Side chains at a minibinder interface with receptor-type tyrosine-protein phosphatase mu

The starting design is an 84-residue minibinder that lays four strands against a fibronectin type-III domain of human receptor-type tyrosine-protein phosphatase mu.

Target: PGAVPTESIQGSTFEEKIFLQWREPTQTYGVITLYEITYKAVSSFDPEIDLSNQSGRVSKLGNETHFLFFGLYPGTTYSFTIRASTAKGFGPPATNQFTTKISAPS

Starting design: SEQLDDFFYPIVDNGKPQGMAILLTLYKGKYAVVIAEVGMEFAEDVEFDDEEKARKFYNKAKDLVKNYPDFKEKVRKAVKEARQ

Structure prediction before any mutation:
Amino acid sequence: PGAVPTESIQGSTFEEKIFLQWREPTQTYGVITLYEITYKAVSSFDPEIDLSNQSGRVSKLGNETHFLFFGLYPGTTYSFTIRASTAKGFGPPATNQFTTKISAPS
Amino acid sequence: SEQLDDFFYPIVDNGKPQGMAILLTLYKGKYAVVIAEVGMEFAEDVEFDDEEKARKFYNKAKDLVKNYPDFKEKVRKAVKEARQ
Repeated sequence: PGAVPTESIQGSTFEEKIFLQWREPTQTYGVITLYEITYKAVSSFDPEIDLSNQSGRVSKLGNETHFLFFGLYPGTTYSFTIRASTAKGFGPPATNQFTTKISAPS
Repeated sequence: SEQLDDFFYPIVDNGKPQGMAILLTLYKGKYAVVIAEVGMEFAEDVEFDDEEKARKFYNKAKDLVKNYPDFKEKVRKAVKEARQ
């Protein structure tokens, strides 16, 4: 399939969560059976946070175009890369970034 | 952490198709209802002590989204009331 449209990759942000949404590629060349989402922390407002363990991979069925990521650090920018797959394999990646909110002091 | 239930509602807002998700979750020993719209225009979460309270609010939020064109205002009001 083609790439997930980059502009369709949207993130609703909270302090320790990001709700990620996307749309299927405009050119699917078959039935989309799977989405693979990889994510990693790329920067944070808090320089003492160790970002090296803030990454992962999630797979979603082809009829699911959203996922809620938990356990994220506040004020931290995460990069999300999505690939769609048909029975014939994965298409090209699409990437977007979102930053979690900073915790309120009270 | 665990997603216990979810509801996704496709919405046409100002002529643009968008998505709204409502999720019932268990995270760090707390139940929560997470409500999220595409583009970060509306994102709220509310925590509850027990599953029954969380599910009641979850069902109320779904009903508001499905039945009211002004659901954003109504959901925000419901969130404020639940946090009190």

In the middle, binder A21, L23, V34 and A36 cover a hydrophobic patch formed by target F14, F19 and L68. Around it, the binder's first strand meets target H66, its second reaches target F70, and the backbone of binder E37 hydrogen-bonds to target S12.

All structures and binding outcomes here come from computation, not measurement. Each variant is made from and compared with the reference, the best design so far. Mutations are always in the binder.

Q: D6 hydrogen-bonds to target H66, while Y27 touches target F70 and G71 and bonds to the latter's backbone. What do D6H and Y27E do?

A: Predicted binding is weaker, and no reliable pose emerges. Trading an aromatic ring for a charge beside target F70 may be costly, but the two effects cannot be separated.

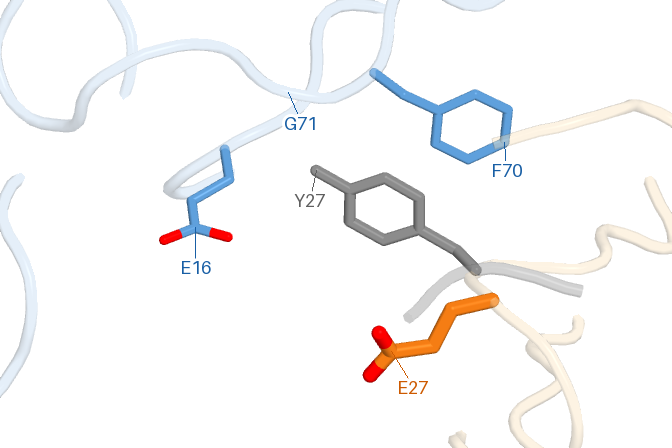
Y27E near target E16, F70 and G71, overlaid on the reference pose, with the old side chain gray, the new one orange and target residues blue. These views use one predicted model apiece and draw its polar contacts as dashes; some don't hold up in repeat predictions, and the text doesn't count them.

Q: F8 rests on target H66, and A36, in the third strand, on target F19. How do F8S and A36S fare?

A: The pair is expected to reduce affinity. The binder's placement is uncertain, though both serines plausibly take nonpolar surface out of the interface.

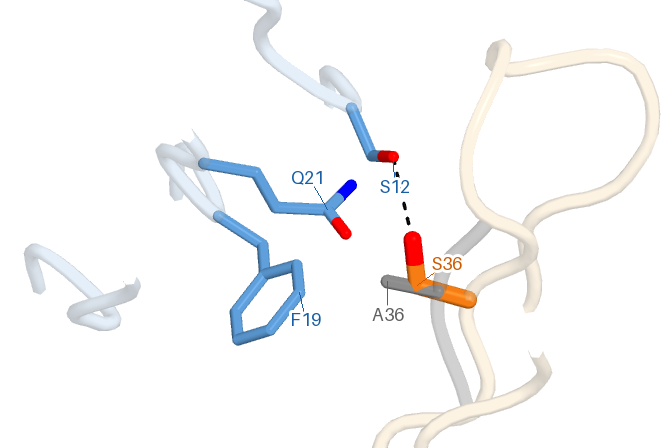
A36S beside target S12, F19 and Q21.

Q: V34, in the third strand, lies against target F14 and L68. What follows from V34A?

A: This variant is expected to be a weaker binder and has no dependable pose. Alanine is probably too short to fill the space between those hydrophobic side chains.

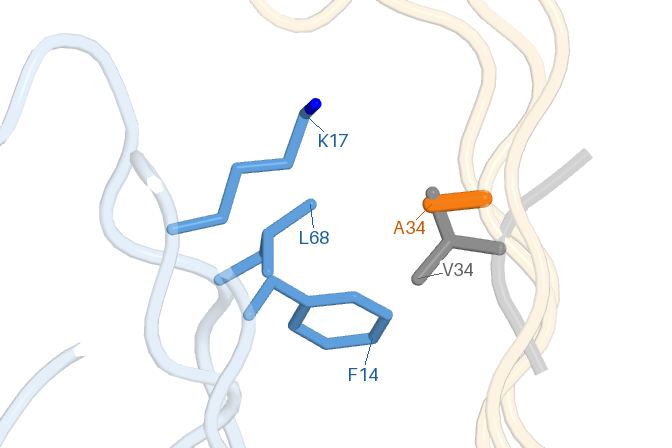
V34A with target F14, K17 and L68.

Q: What if D6F replaces the hydrogen-bond partner of target H66, and Y27R the ring on target F70 and G71?

A: The combination is predicted to be deleterious. Its contacts cannot be assigned with confidence. It shares the loss of Y27 with the earlier pair, though either mutation could be responsible.

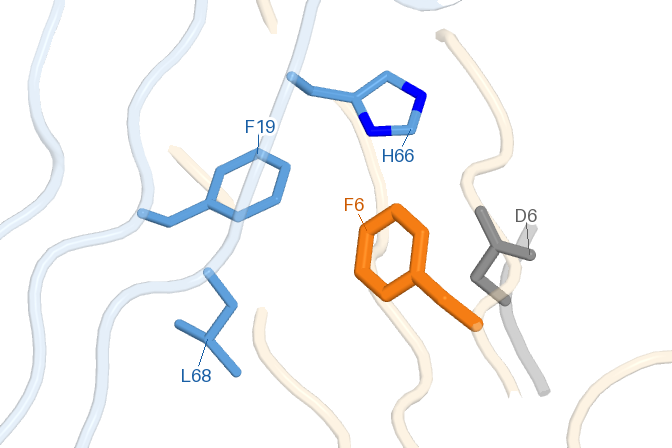
D6F near target F19, H66 and L68.

Q: T25, in the second strand, sits against target F70. What is the effect of T25W?

A: Predicted binding is weaker, with no clear bound arrangement. Tryptophan may be too bulky for the space threonine occupies.

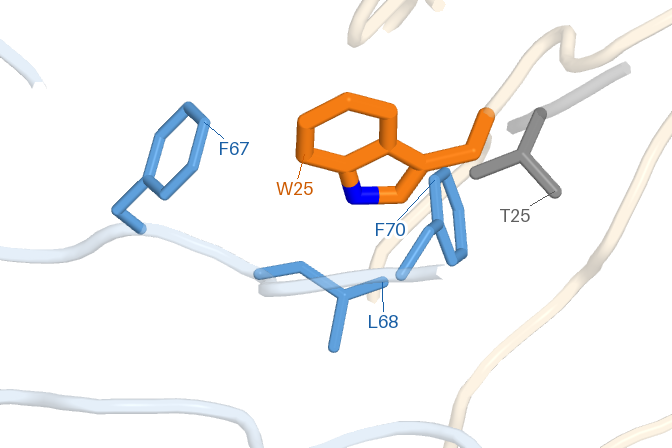
T25W alongside target F67, L68 and F70.

Q: Loop residue K28 forms a salt bridge with target E16. How does K28M compare?

A: It is expected to reduce affinity. The pose is uncertain, but neutral methionine cannot keep the charge pairing, which may account for the loss.

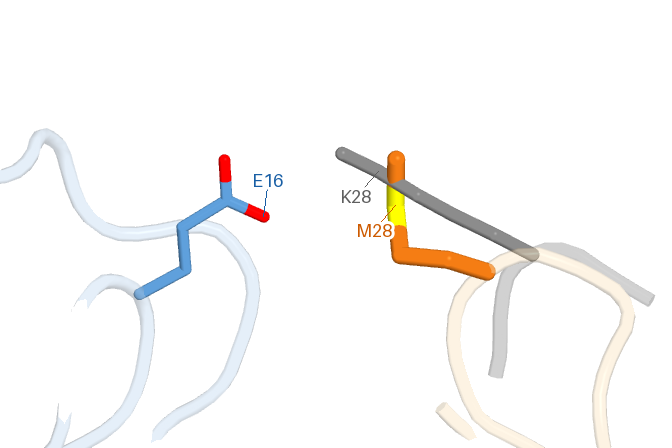
K28M and target E16, overlaid on the reference pose.

Q: What happens when K28H alters that salt-bridge partner and A36W alters the alanine on target F19?

A: The result is expected to be a weaker binder, again without a trustworthy pose. Mostly uncharged histidine is probably a poor substitute for lysine, and tryptophan may crowd the center of the interface.

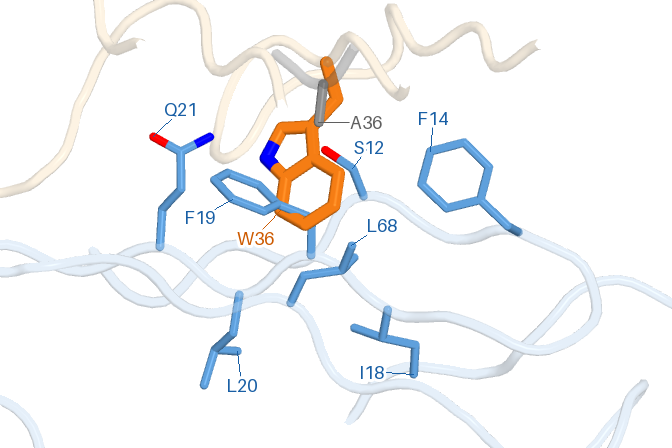
A36W overlaid on the reference pose, among target residues including S12, F14, F19 and L68.

Q: D6 bonds to target H66, while A32, in the third strand, has no steady contact. What comes of D6H with A32I?

A: Predicted binding is stronger, and this variant replaces the start as the reference. H6 lies against target H66, I32 reaches target F70, and binder Q3 gains a hydrogen bond to target H66. Binder Y27 loses its contacts with target G71, and A36 eases off target F19. Covering the phenylalanine with isoleucine is a plausible gain, but neither mutation is tested alone, and D6H also appears in a variant with weaker predicted binding.

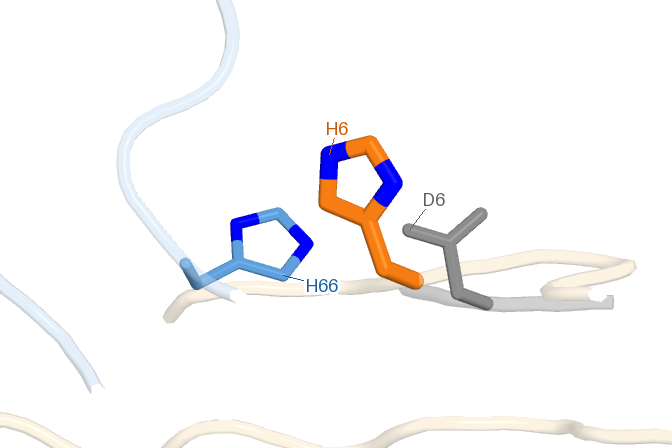
D6H next to target H66.

Q: A36 now only grazes target S12 and F19, and A43, in the fourth strand, touches target F14. What about A36E with A43E?

A: Together they are predicted to be strongly deleterious. No convincing complex emerges, perhaps because burying carboxylates against aromatic rings strips away their water without supplying a countercharge.

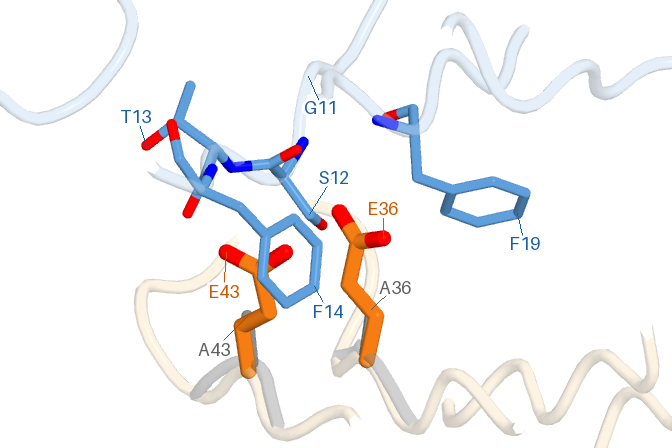
A36E and A43E overlaid on the reference pose, near target S12, F14 and F19.

Q: Y27 and I32 both lean on target F70. How do Y27V and I32L fare?

A: Predicted binding is much weaker, and the placement is unresolved. Both replacements are hydrophobic, so this site probably depends on reach and shape as well.

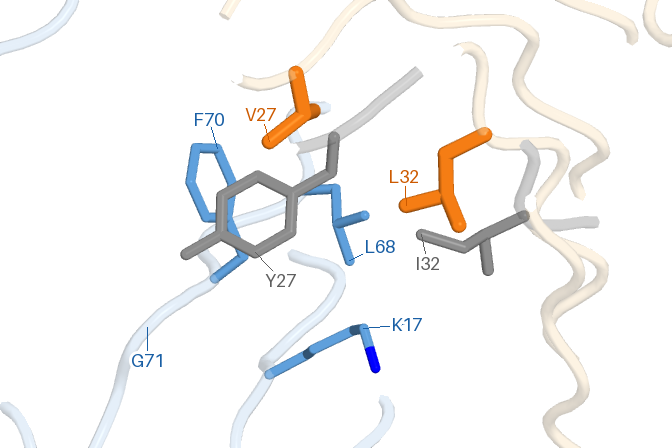
I32L and Y27V with target K17, L68, F70 and G71.

Q: G19, in the binder's second strand, makes no lasting contact with the target. What does G19Q do?

A: It is expected to enhance affinity greatly and is carried forward. Binder Q19 hydrogen-bonds to target Q21. Backbone hydrogen bonds to target S12 form from binder G39 and, as in the start, E37, while binder P17 leaves target R23. Glutamine supplies an amide partner and suits a strand better than glycine, so it may also steady the binder's sheet.

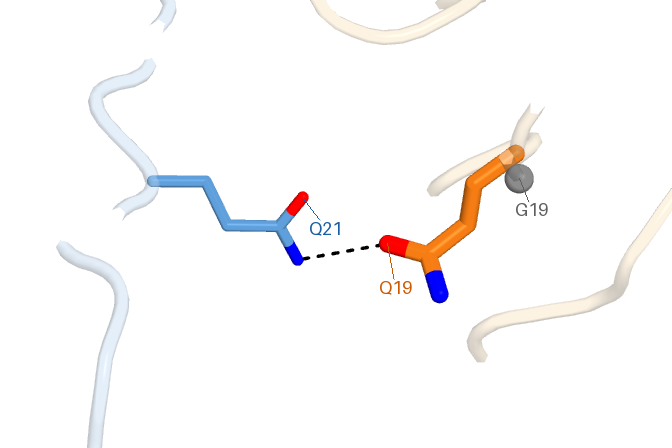
G19Q facing target Q21.

Q: F8 now touches target F19 and H66, and binder A21 sits on target F19. What is the effect of F8I with A21E?

A: This variant is expected to be a far weaker binder. I8 has no steady contact, although binder E21 still meets target F19. The hydrogen bonds to target Q21 and S12 disappear. A lost ring, a charge in the hydrophobic patch, or both may shift the binder.

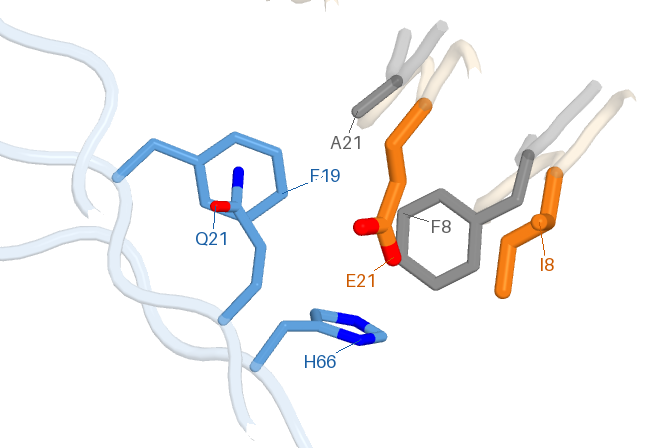
A21E and F8I near target F19, Q21 and H66.

Q: Q3, in the first strand, bonds to target H66, and A36 only brushes target S12 and F14. What follows from Q3E with A36V?

A: The pair is predicted to be beneficial, and both join the reference. E3 keeps the hydrogen bond and also rests against target H66. V36 contacts target S12, F14 and F19, and binder V34 regains target L68. Valine seems to fill a gap left by alanine, though the credit may be shared.

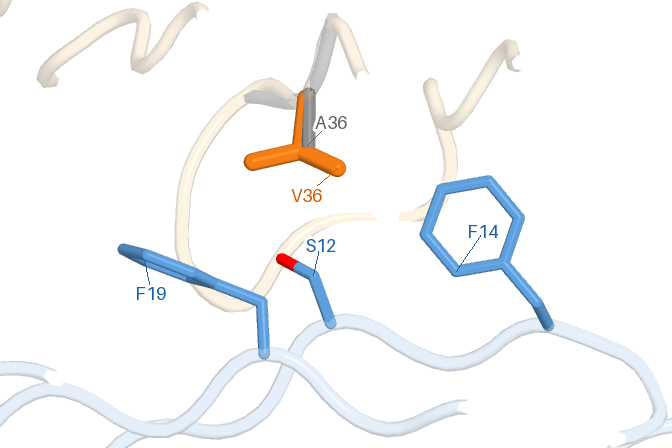
A36V among target S12, F14 and F19.

Q: S1, at the binder's N-terminus, touches target F70. How does S1W compare?

A: Predicted binding is much weaker. W1 spreads across target F67, L68 and F70, but binder I32 loses target F70 and V34 loses target L68. The large ring appears to make its contacts at the expense of more useful ones.

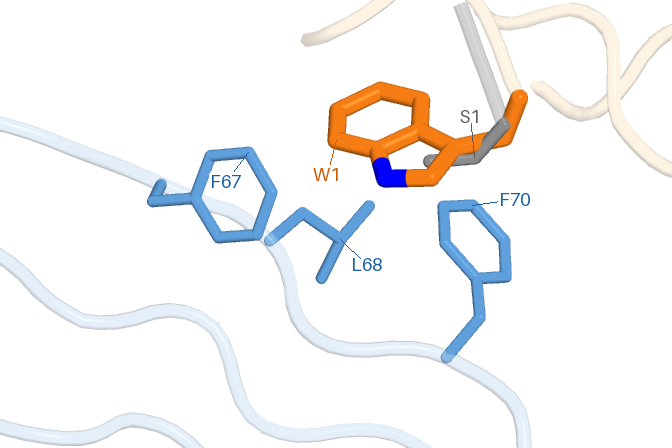
S1W beside target F67, L68 and F70.

Q: V36 sits among target S12, F14 and F19. What happens with V36Q?

A: The mutation is expected to reduce affinity sharply, and the pose becomes uncertain. A longer, polar side chain probably fits poorly between the rings. That agrees with the serine, tryptophan and glutamate variants here, although each carries a second mutation.

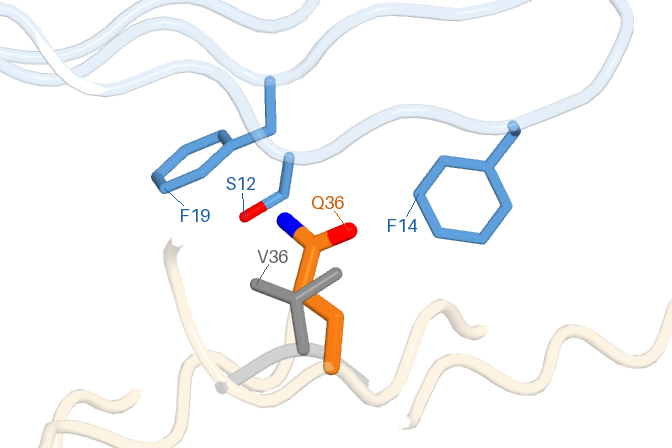
V36Q with target S12, F14 and F19.

Q: Loop residue V38 contacts target Q10, F19 and Q21. What does V38M do?

A: It is predicted to be deleterious. M38 keeps target F19 and Q21 but loses Q10, and the backbone bond from binder E37 to target S12 goes too. Compact, branched valine may hold the neighboring backbone in place better than flexible methionine.

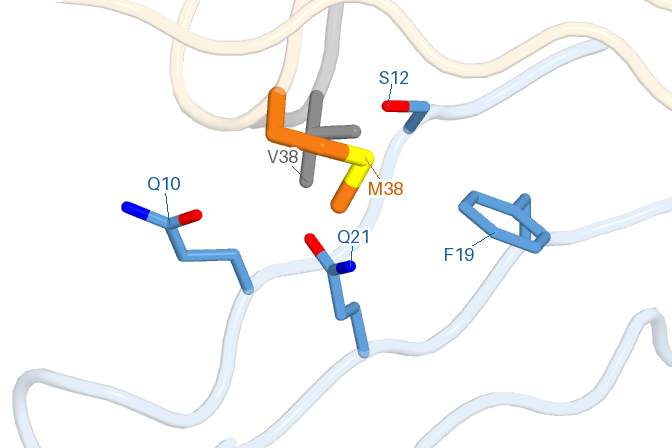
V38M near target Q10, S12, F19 and Q21.

Q: In the second strand, L23 covers target F19 and L68, and T25 meets target F70. What comes of L23R with T25S?

A: The variant is expected to be a much weaker binder. Both new side chains keep those partners, but binder E3 loses its hold on target H66. Arginine may pay a penalty for placing charge in the hydrophobic patch, and the loss of threonine's methyl group could add to it.

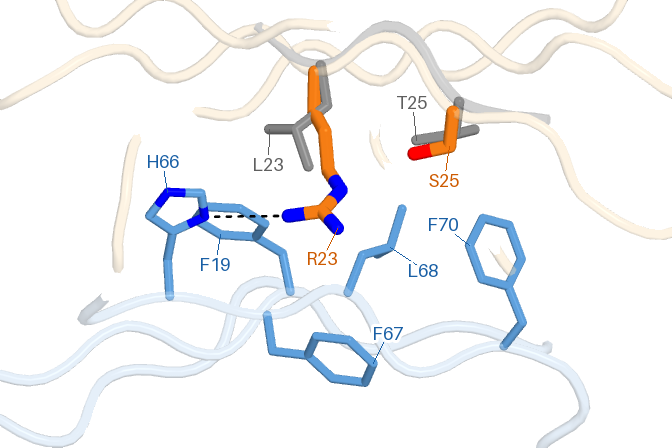
L23R and T25S alongside target F19, H66, L68 and F70.

Q: E3 both touches and hydrogen-bonds to target H66. How does E3N fare?

A: Predicted binding is weaker. N3 hardly reaches the histidine, probably because asparagine is shorter than glutamate and glutamine, which both make the bond. Target L68 gains a hydrogen bond from binder S1 to its backbone and a contact with binder T25, but loses binder L23.

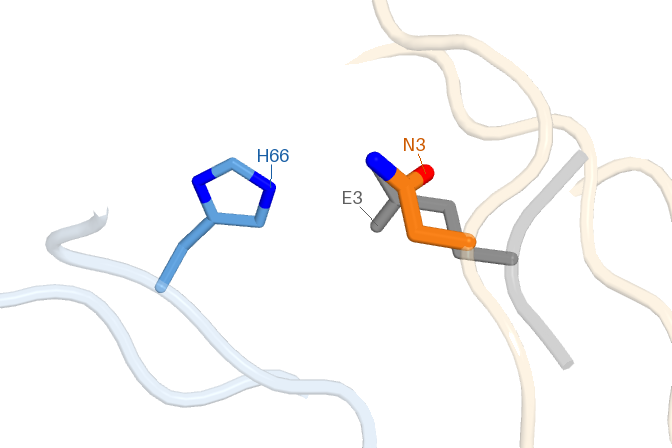
E3N beside target H66.

Q: F8 lies on target F19 and H66, while D45, in the fourth strand, touches target F14 and forms a salt bridge with target K17. What about F8N with D45I?

A: These mutations are predicted to be strongly deleterious. N8 only skims target Q21, and I45 touches target F14 and K17 without the salt bridge. Binder Q19 and E37 lose their hydrogen bonds, and V38 leaves target F19. Removing either the ring or the charge pair could explain the result.

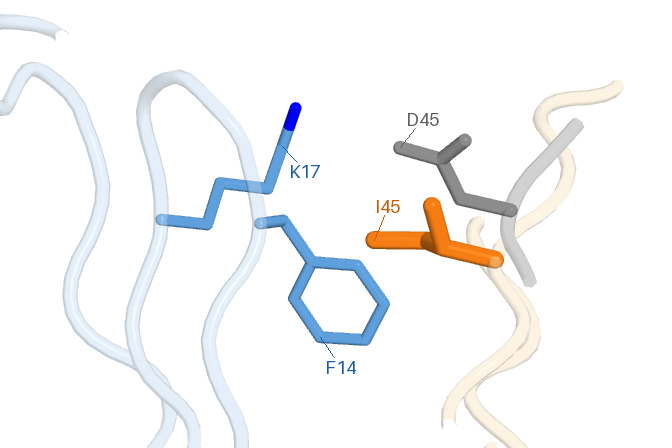
D45I with target F14 and K17.

The best design overall carries Q3E, D6H, G19Q, A32I and A36V. It has a confidently modelled interface and is expected to be a much stronger binder than the start.

Final design: SEELDHFFYPIVDNGKPQQMAILLTLYKGKYIVVIVEVGMEFAEDVEFDDEEKARKFYNKAKDLVKNYPDFKEKVRKAVKEARQ

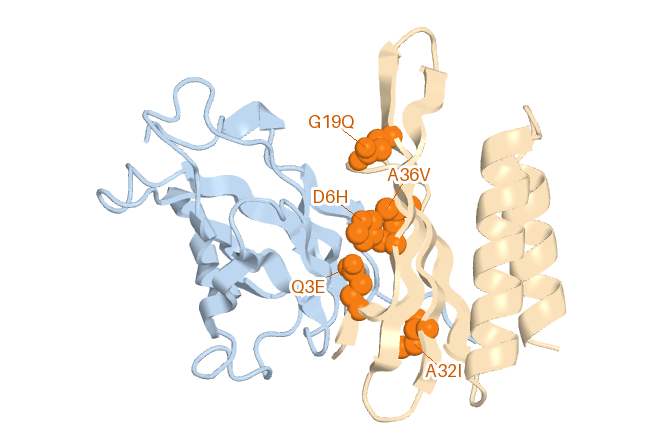
The final complex, with the target pale blue, the binder pale orange and side chains that differ from the start as orange spheres.

The predictions favor a closely fitted nonpolar center, with binder A21, L23, V34, V36, V38 and A43 over target F14, F19 and L68. Valine outperforms alanine at 34, glutamine at 36 and methionine at 38. Binder T25, Y27 and I32 suit target F70, and F8 spans target F19 and H66, though most evidence for these comes from paired mutations.

At the rim, they favor polar side chains long enough to reach a partner. Glutamine at binder position 19, facing target Q21, is the clearest single gain. Binder E3 and H6 meet target H66, D45 pairs with target K17, and the backbone of E37 and G39 bonds to target S12. Lysine is preferred at 28 in the starting design, although its salt bridge is not among the final contacts.

The predictions argue against charged or polar side chains in the hydrophobic center, tryptophan at binder positions 1, 25 and probably 36, and mutations that disturb the hydrogen bonds to target S12, Q21 and H66.